A histidine stands on one of the target's helices, with a glutamate a turn to one side and an arginine a turn to the other. Next to this polar stripe runs an exposed strand edge, and together they frame the site. The target is a HupH hydrogenase expression protein C-terminal domain-containing protein from Gammaproteobacteria, and the binder is a 75-residue minibinder. Every structure here is computed, and every verdict on binding rests on a prediction of the interface, with nothing measured.

Target sequence: MSALDQTDSSSVSASGNAELTHNTLPLLNEVRHALKRLVRTGESTIIDLRAIPFGPGDEERLLDLLGQGEVQATLDSLGRTSIKESRFSGVWIVDHYNSEDERIAFQIEVIDIPDLLRAQADDMSQSLDKLATLLEDELQGTE

Starting binder: DEEIIEELKKKAEEYANSEEGREYALEFSLSGKMRLDEIIVEKDDDGKYYGFIEFKDPEPGRYLSIYYNAVVENR

The binder's third strand pairs with the target's strand edge, through backbone hydrogen bonds from Y63 and S65 to target S44, I46 and D48. Its first and second strands face the helix carrying target E30, H33 and R37, while its second helix reaches target I46, D48 and R50. Each step mutates the baseline, meaning the best design so far.

## Step 1: Y63→F

What Y63→F does, basically, is leave predicted binding about where it was. On the binder's third strand, phenylalanine packs against target R37, E43 and T45 as tyrosine does, and the backbone pairing survives a shift in pose. The hydroxyl therefore looks dispensable. The baseline keeps Y63.

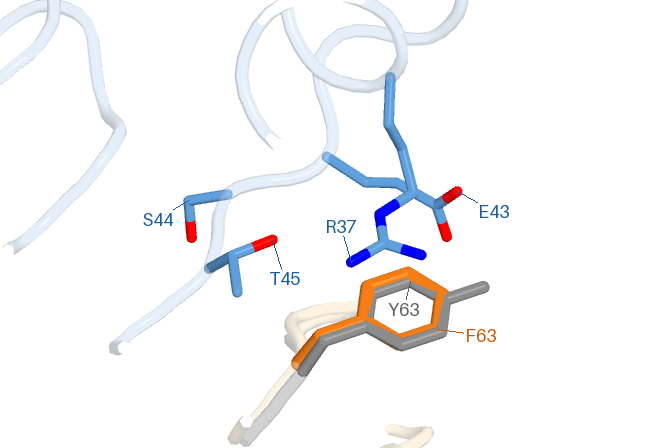
Y63→F beside target R37, E43, S44 and T45, with the old side chain gray, the new one orange and target residues blue. Here and below, any dashes link polar atoms that lie close in one sampled model; only those that persist from model to model count as bonds in the text.

## Step 2: V71→K

The flag on V71→K is a possible no-op for predicted affinity. Neither side chain at this binder loop position holds a steady contact with the target. The pose moves, bringing binder D46 against target H22 and taking binder Y24 off target A51, perhaps an even trade. The baseline is unchanged.

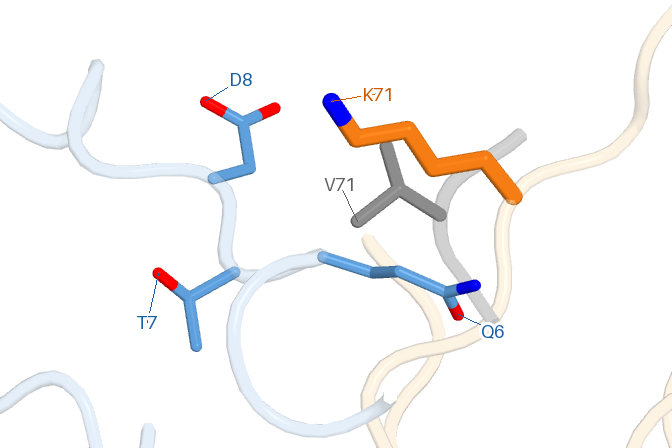
V71→K near target Q6, T7 and D8, with the old binder laid onto the new pose.

## Step 3: G61→Y + V71→Y

The thing to know about G61→Y + V71→Y is that it greatly weakens the predicted interaction, leaving no reliable pose. Binder G61 sits in the loop before the third strand, grazing target E43 and S44, whereas V71 has no steady partner. A ring in place of glycine could crowd that approach, but the pair doesn't isolate it. Both are dropped.

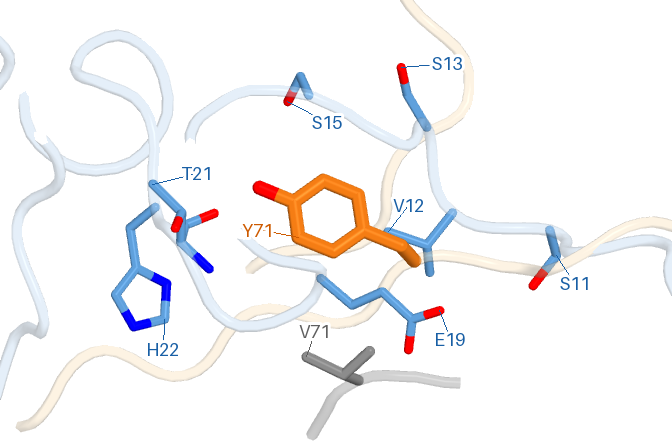
V71→Y near target S11, V12, S13, E19, T21 and H22, with the variant laid onto the earlier pose.

## Step 4: E54→Y + Y67→F

What E54→Y + Y67→F does is cut predicted binding sharply, and the complex cannot be modelled with confidence. In the baseline, E54 on the binder's second strand hydrogen-bonds to target H33 and forms a salt bridge with R37, despite the like charge of E30 nearby. Binder Y67, on the third strand, rests on target P26 and I52. Losing the carboxylate is the bigger chemical change, though either could contribute. Neither is kept.

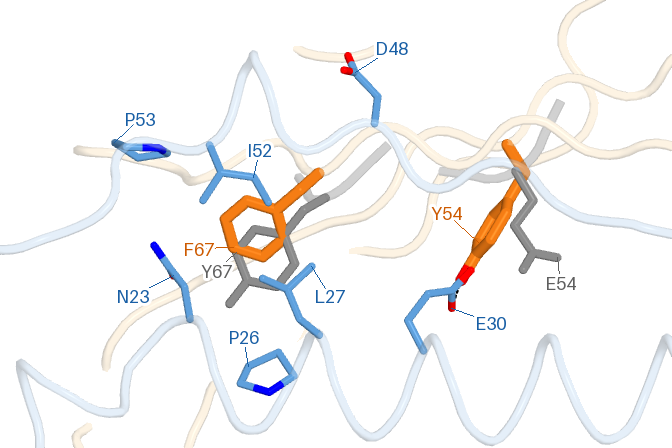
E54→Y + Y67→F with target N23, P26, L27, E30, D48, I52 and P53.

## Step 5: D45→L + K48→I

The flag on D45→L + K48→I is a possible affinity gain in the model. Binder loop position 45 has no steady contact before or after, and on the second strand I48 gives up the lysine's light touch on target T21 and N23. The pose shifts, and binder E27 loses its salt bridge to target R50. These contacts don't explain the gain, but the pair enters the baseline.

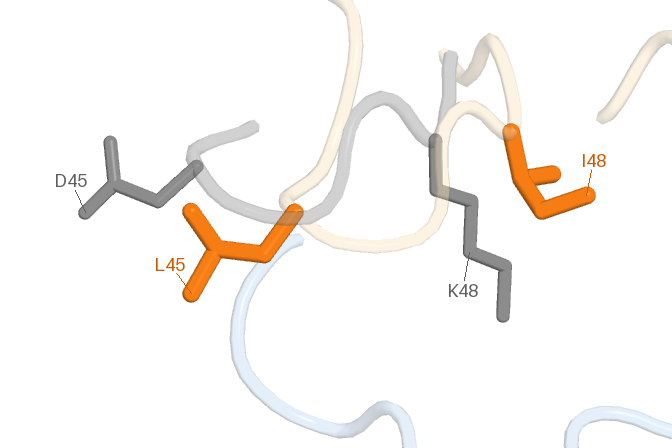
D45→L + K48→I, with the old binder laid onto the new pose and no target residue close enough to draw.

## Step 6: E54→Q + L64→W

The thing to know about E54→Q + L64→W is that it weakens the modelled interaction. Glutamine keeps a hydrogen bond to target R37 but loses the salt bridge and the bond to H33. On the third strand, tryptophan packs against target I46, which leucine only brushes in this baseline.

The pose shifts too: binder I40 slides from target H33 to E30, S65 loses its hydrogen bond to E30, F28 leaves D48, and binder E42 reaches P26 while nearing E30's like charge. Either the lost charge or the added bulk could be responsible, and both mutations are dropped.

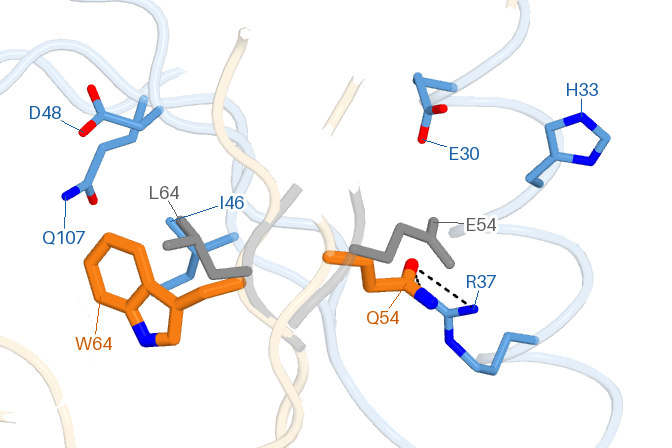
E54→Q + L64→W with target E30, H33, R37, I46, D48 and Q107.

## Step 7: Y63→S

What Y63→S does, basically, is strip away much of the predicted binding, with no dependable pose remaining. Serine is too short to replace the ring lying against target R37, E43 and T45. Since phenylalanine is tolerated, the ring's packing is probably what counts, perhaps by steadying the strand pairing. Y63 stays.

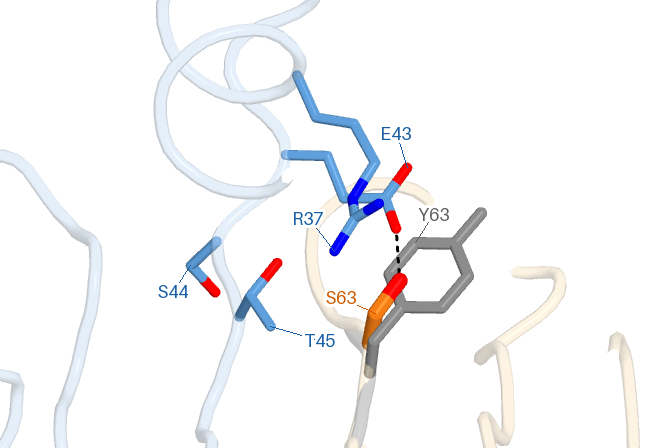
Y63→S beside target R37, E43, S44 and T45.

## Step 8: E20→R + F52→M

The flag on E20→R + F52→M is a possible large loss of computed affinity. Position 20, on the binder's second helix, has no steady partner either way. On the second strand, F52 covers target P26, L27 and E30, while methionine reaches only E30.

In the shifted pose, binder I40 and E54 both let go of target H33, although binder R62 picks up I46 and a salt bridge to D115. A flexible chain may fill this patch less well than a flat ring, but the arginine can't be cleared. The baseline stands.

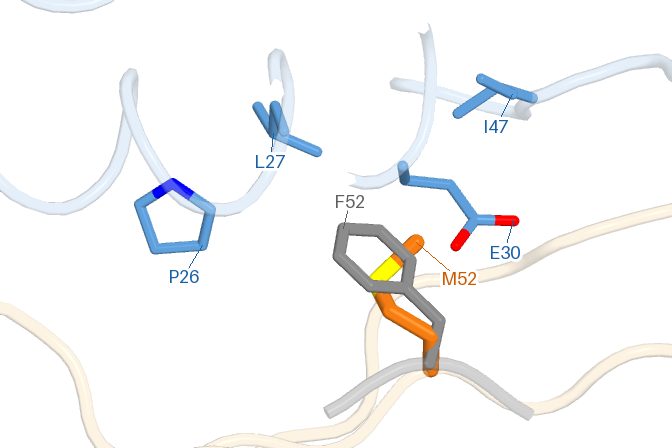
F52→M with target P26, L27, E30 and I47.

## Step 9: V71→K

The thing to know about V71→K on this baseline is that it strengthens the predicted interaction. The lysine still has no steady partner, but the pose moves so that binder E42 and D44 lie against target P26, and binder L45 against target H22. The benefit looks indirect and dependent on context, since the same mutation is neutral before L45 and I48 arrive. K71 is carried forward.

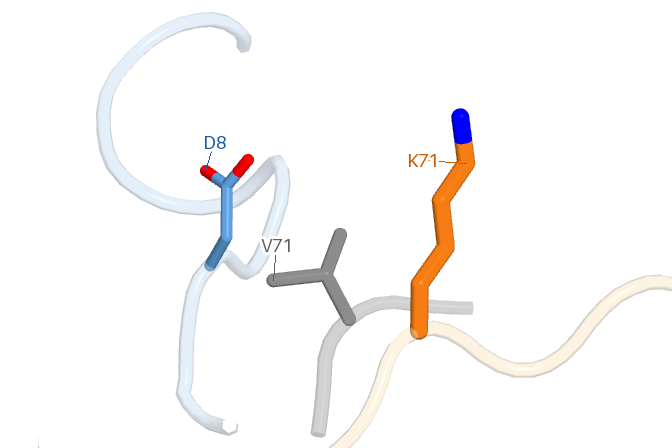
V71→K near target D8, with the old binder laid onto the new pose.

## Step 10: E20→Y

What E20→Y does is reduce predicted binding a great deal. The tyrosine merely grazes target A3, where glutamate has no steady contact. As the pose shifts, binder E42 comes off target P26 and N29, and D44 off P26. E20 may matter indirectly, through the binder's helix or its charge, which would also fit the result with arginine in step 8. The glutamate stays.

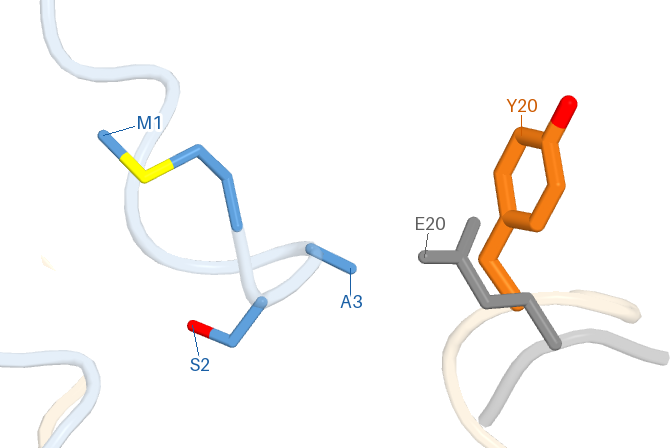
E20→Y near target M1, S2 and A3.

## Step 11: I66→N + A70→L

The flag on I66→N + A70→L is a possible drop in predicted affinity. On the binder's third strand, a glancing contact with target D48 becomes one with A51, while loop position 70 still has no steady partner. The pose moves and binder L45 leaves target H22. Asparagine suits a strand less well than isoleucine, which might matter, but the contacts say little. Neither is kept.

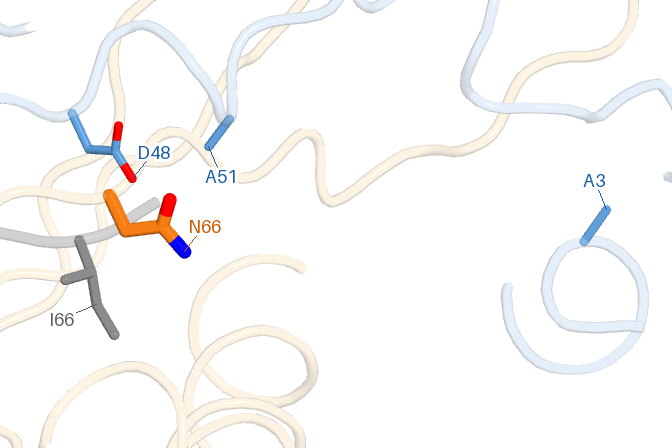
I66→N with target A3, D48 and A51.

## Step 12: I40→S

The thing to know about I40→S is that it severely weakens the computed interaction. Isoleucine on the binder's first strand packs against target H33, and serine makes no steady contact. The pose shifts, with binder E42 and D44 losing their packing around target P26, while binder Y67 gains target N23 and P26. A sizeable nonpolar group against the histidine seems to help seat the sheet. I40 is retained.

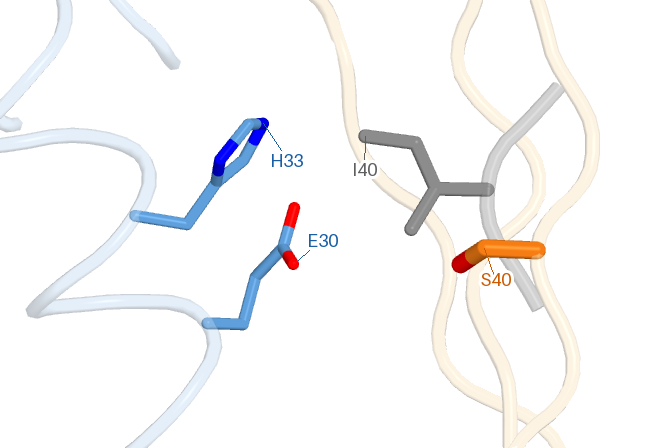
I40→S beside target E30 and H33.

## Step 13: L64→K + K71→A

What L64→K + K71→A does, basically, is lower predicted binding steeply. Binder L64 now packs against target I46, and lysine hardly reaches it. Position 71 has no steady contact either way, but binder L45 loses target H22. A charged side chain is a poor partner for isoleucine, yet this step also removes the lysine that helps in step 9, so the cost can't be divided. Both are dropped.

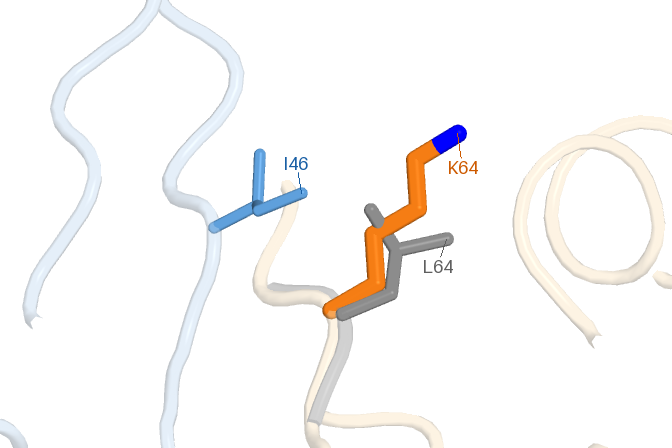
L64→K beside target I46.

## Step 14: E54→Y

The flag on E54→Y alone is a possible major loss of predicted affinity, with no trustworthy pose. Tyrosine removes the carboxylate that engages target H33 and R37 and puts a bulky ring in its place. This could account for step 4 without any help from Y67→F. Together with the glutamine variant, it suggests that the site prefers an acid here. E54 stays.

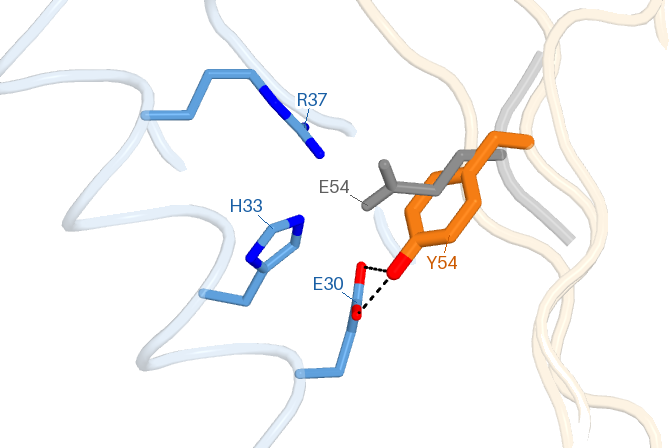
E54→Y facing target E30, H33 and R37.

## Step 15: G51→V + P60→K + A70→P

The thing to know about G51→V + P60→K + A70→P is that it strengthens the predicted interaction. None of these binder positions contacts the target steadily, before or after. Elsewhere, binder G61 gains backbone hydrogen bonding with target S44 and E27 regains its salt bridge to R50, while L45 leaves H22.

Valine may firm up the second strand, and removing the loop proline at 60 may let G61 extend the pairing. No single mutation can be credited, and all three join the baseline.

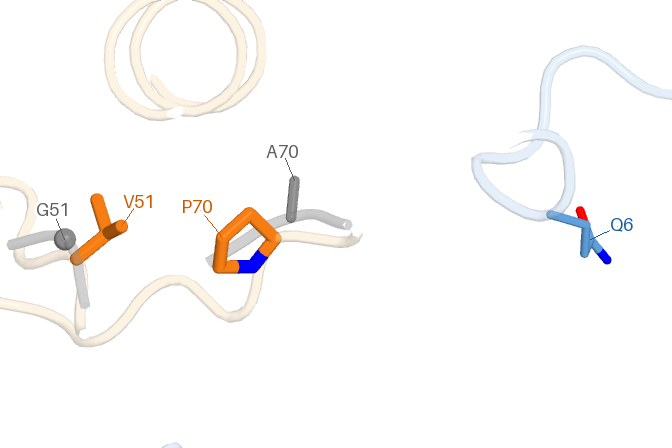
G51→V and A70→P, with target Q6.

## Step 16: F28→Y + Y67→A

What F28→Y + Y67→A does is reduce predicted binding. On the binder's second helix, the new tyrosine keeps target I46 and trades packing on D48 for hydrogen bonds to D48 and R50. Binder Y67 by now spans target A51, I52 and P53, of which alanine retains only I52. The lost coverage plausibly outweighs the new bonds, though the hydroxyl could carry its own cost. Neither is adopted.

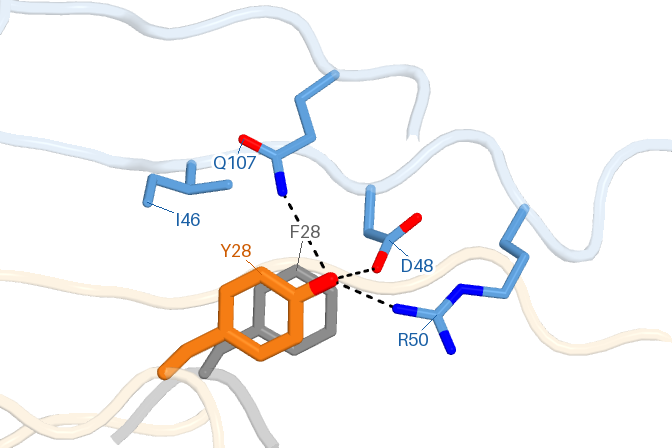
F28→Y with target I46, D48, R50 and Q107.

## Step 17: I40→F + Y67→N + E73→Q

The flag on I40→F + Y67→N + E73→Q is a possible loss of modelled affinity. Phenylalanine still packs against target H33, and Q73, in the binder's tail, just brushes A51. Asparagine, like alanine, holds I52 but gives up A51 and P53. Target R50 also swaps its salt bridge with binder E27 for a hydrogen bond with Y24. Shrinking Y67 is the common thread with the previous step, although neither isolates it. The baseline holds.

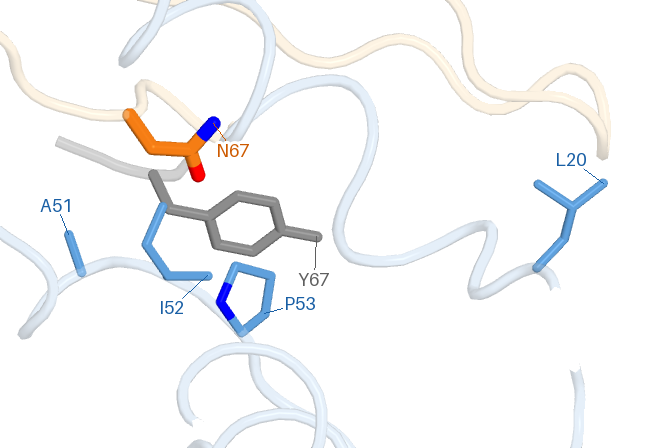
Y67→N with target L20, A51, I52 and P53.

## What the target wants

The best design comes from step 15 and carries D45→L + K48→I + G51→V + P60→K + A70→P + V71→K. Its interface is confidently modelled, and it is predicted to bind far better than the start.

Final binder: DEEIIEELKKKAEEYANSEEGREYALEFSLSGKMRLDEIIVEKDLDGIYYVFIEFKDPEKGRYLSIYYNPKVENR

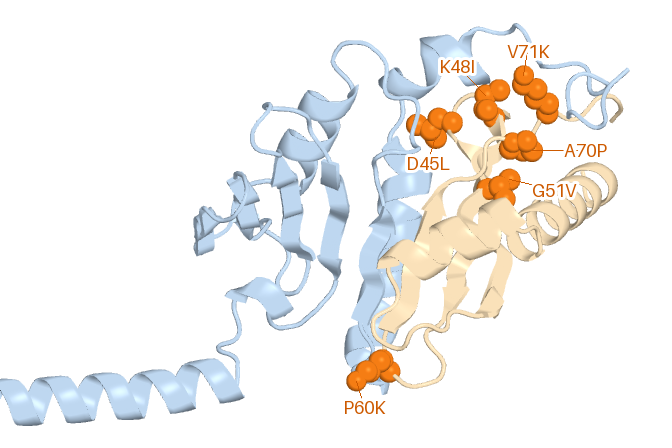
The final complex, with the target pale blue, the binder pale orange and the side chains that differ from the start as orange spheres.

The predictions favor a binder that pairs its backbone with target S44, I46 and D48, through positions 61, 63 and 65. The clearest side-chain preferences are an aromatic ring at binder 63 against target R37, E43 and T45, a glutamate at 54 for H33 and R37, and a substantial nonpolar group at 40 against H33.

With less certainty, because their mutations come in combination, the predictions favor F52 over target P26 and L27, L64 and F28 against I46, Y67 across A51 to P53, and glycine at 61. Around that core, the final model has salt bridges from binder E27 to target R50 and from K56 to E43, and hydrogen bonds from Y24 to D48 and from S65 to E30.

The changes to avoid, by these predictions, are serine at 40 or 63, tyrosine at 20 or 54, and probably any shrinking of the rings at 52 and 67. The predicted gains all come from positions with little or no direct contact when mutated, which suggests keeping the contact core intact and varying the loops and strand positions that support it.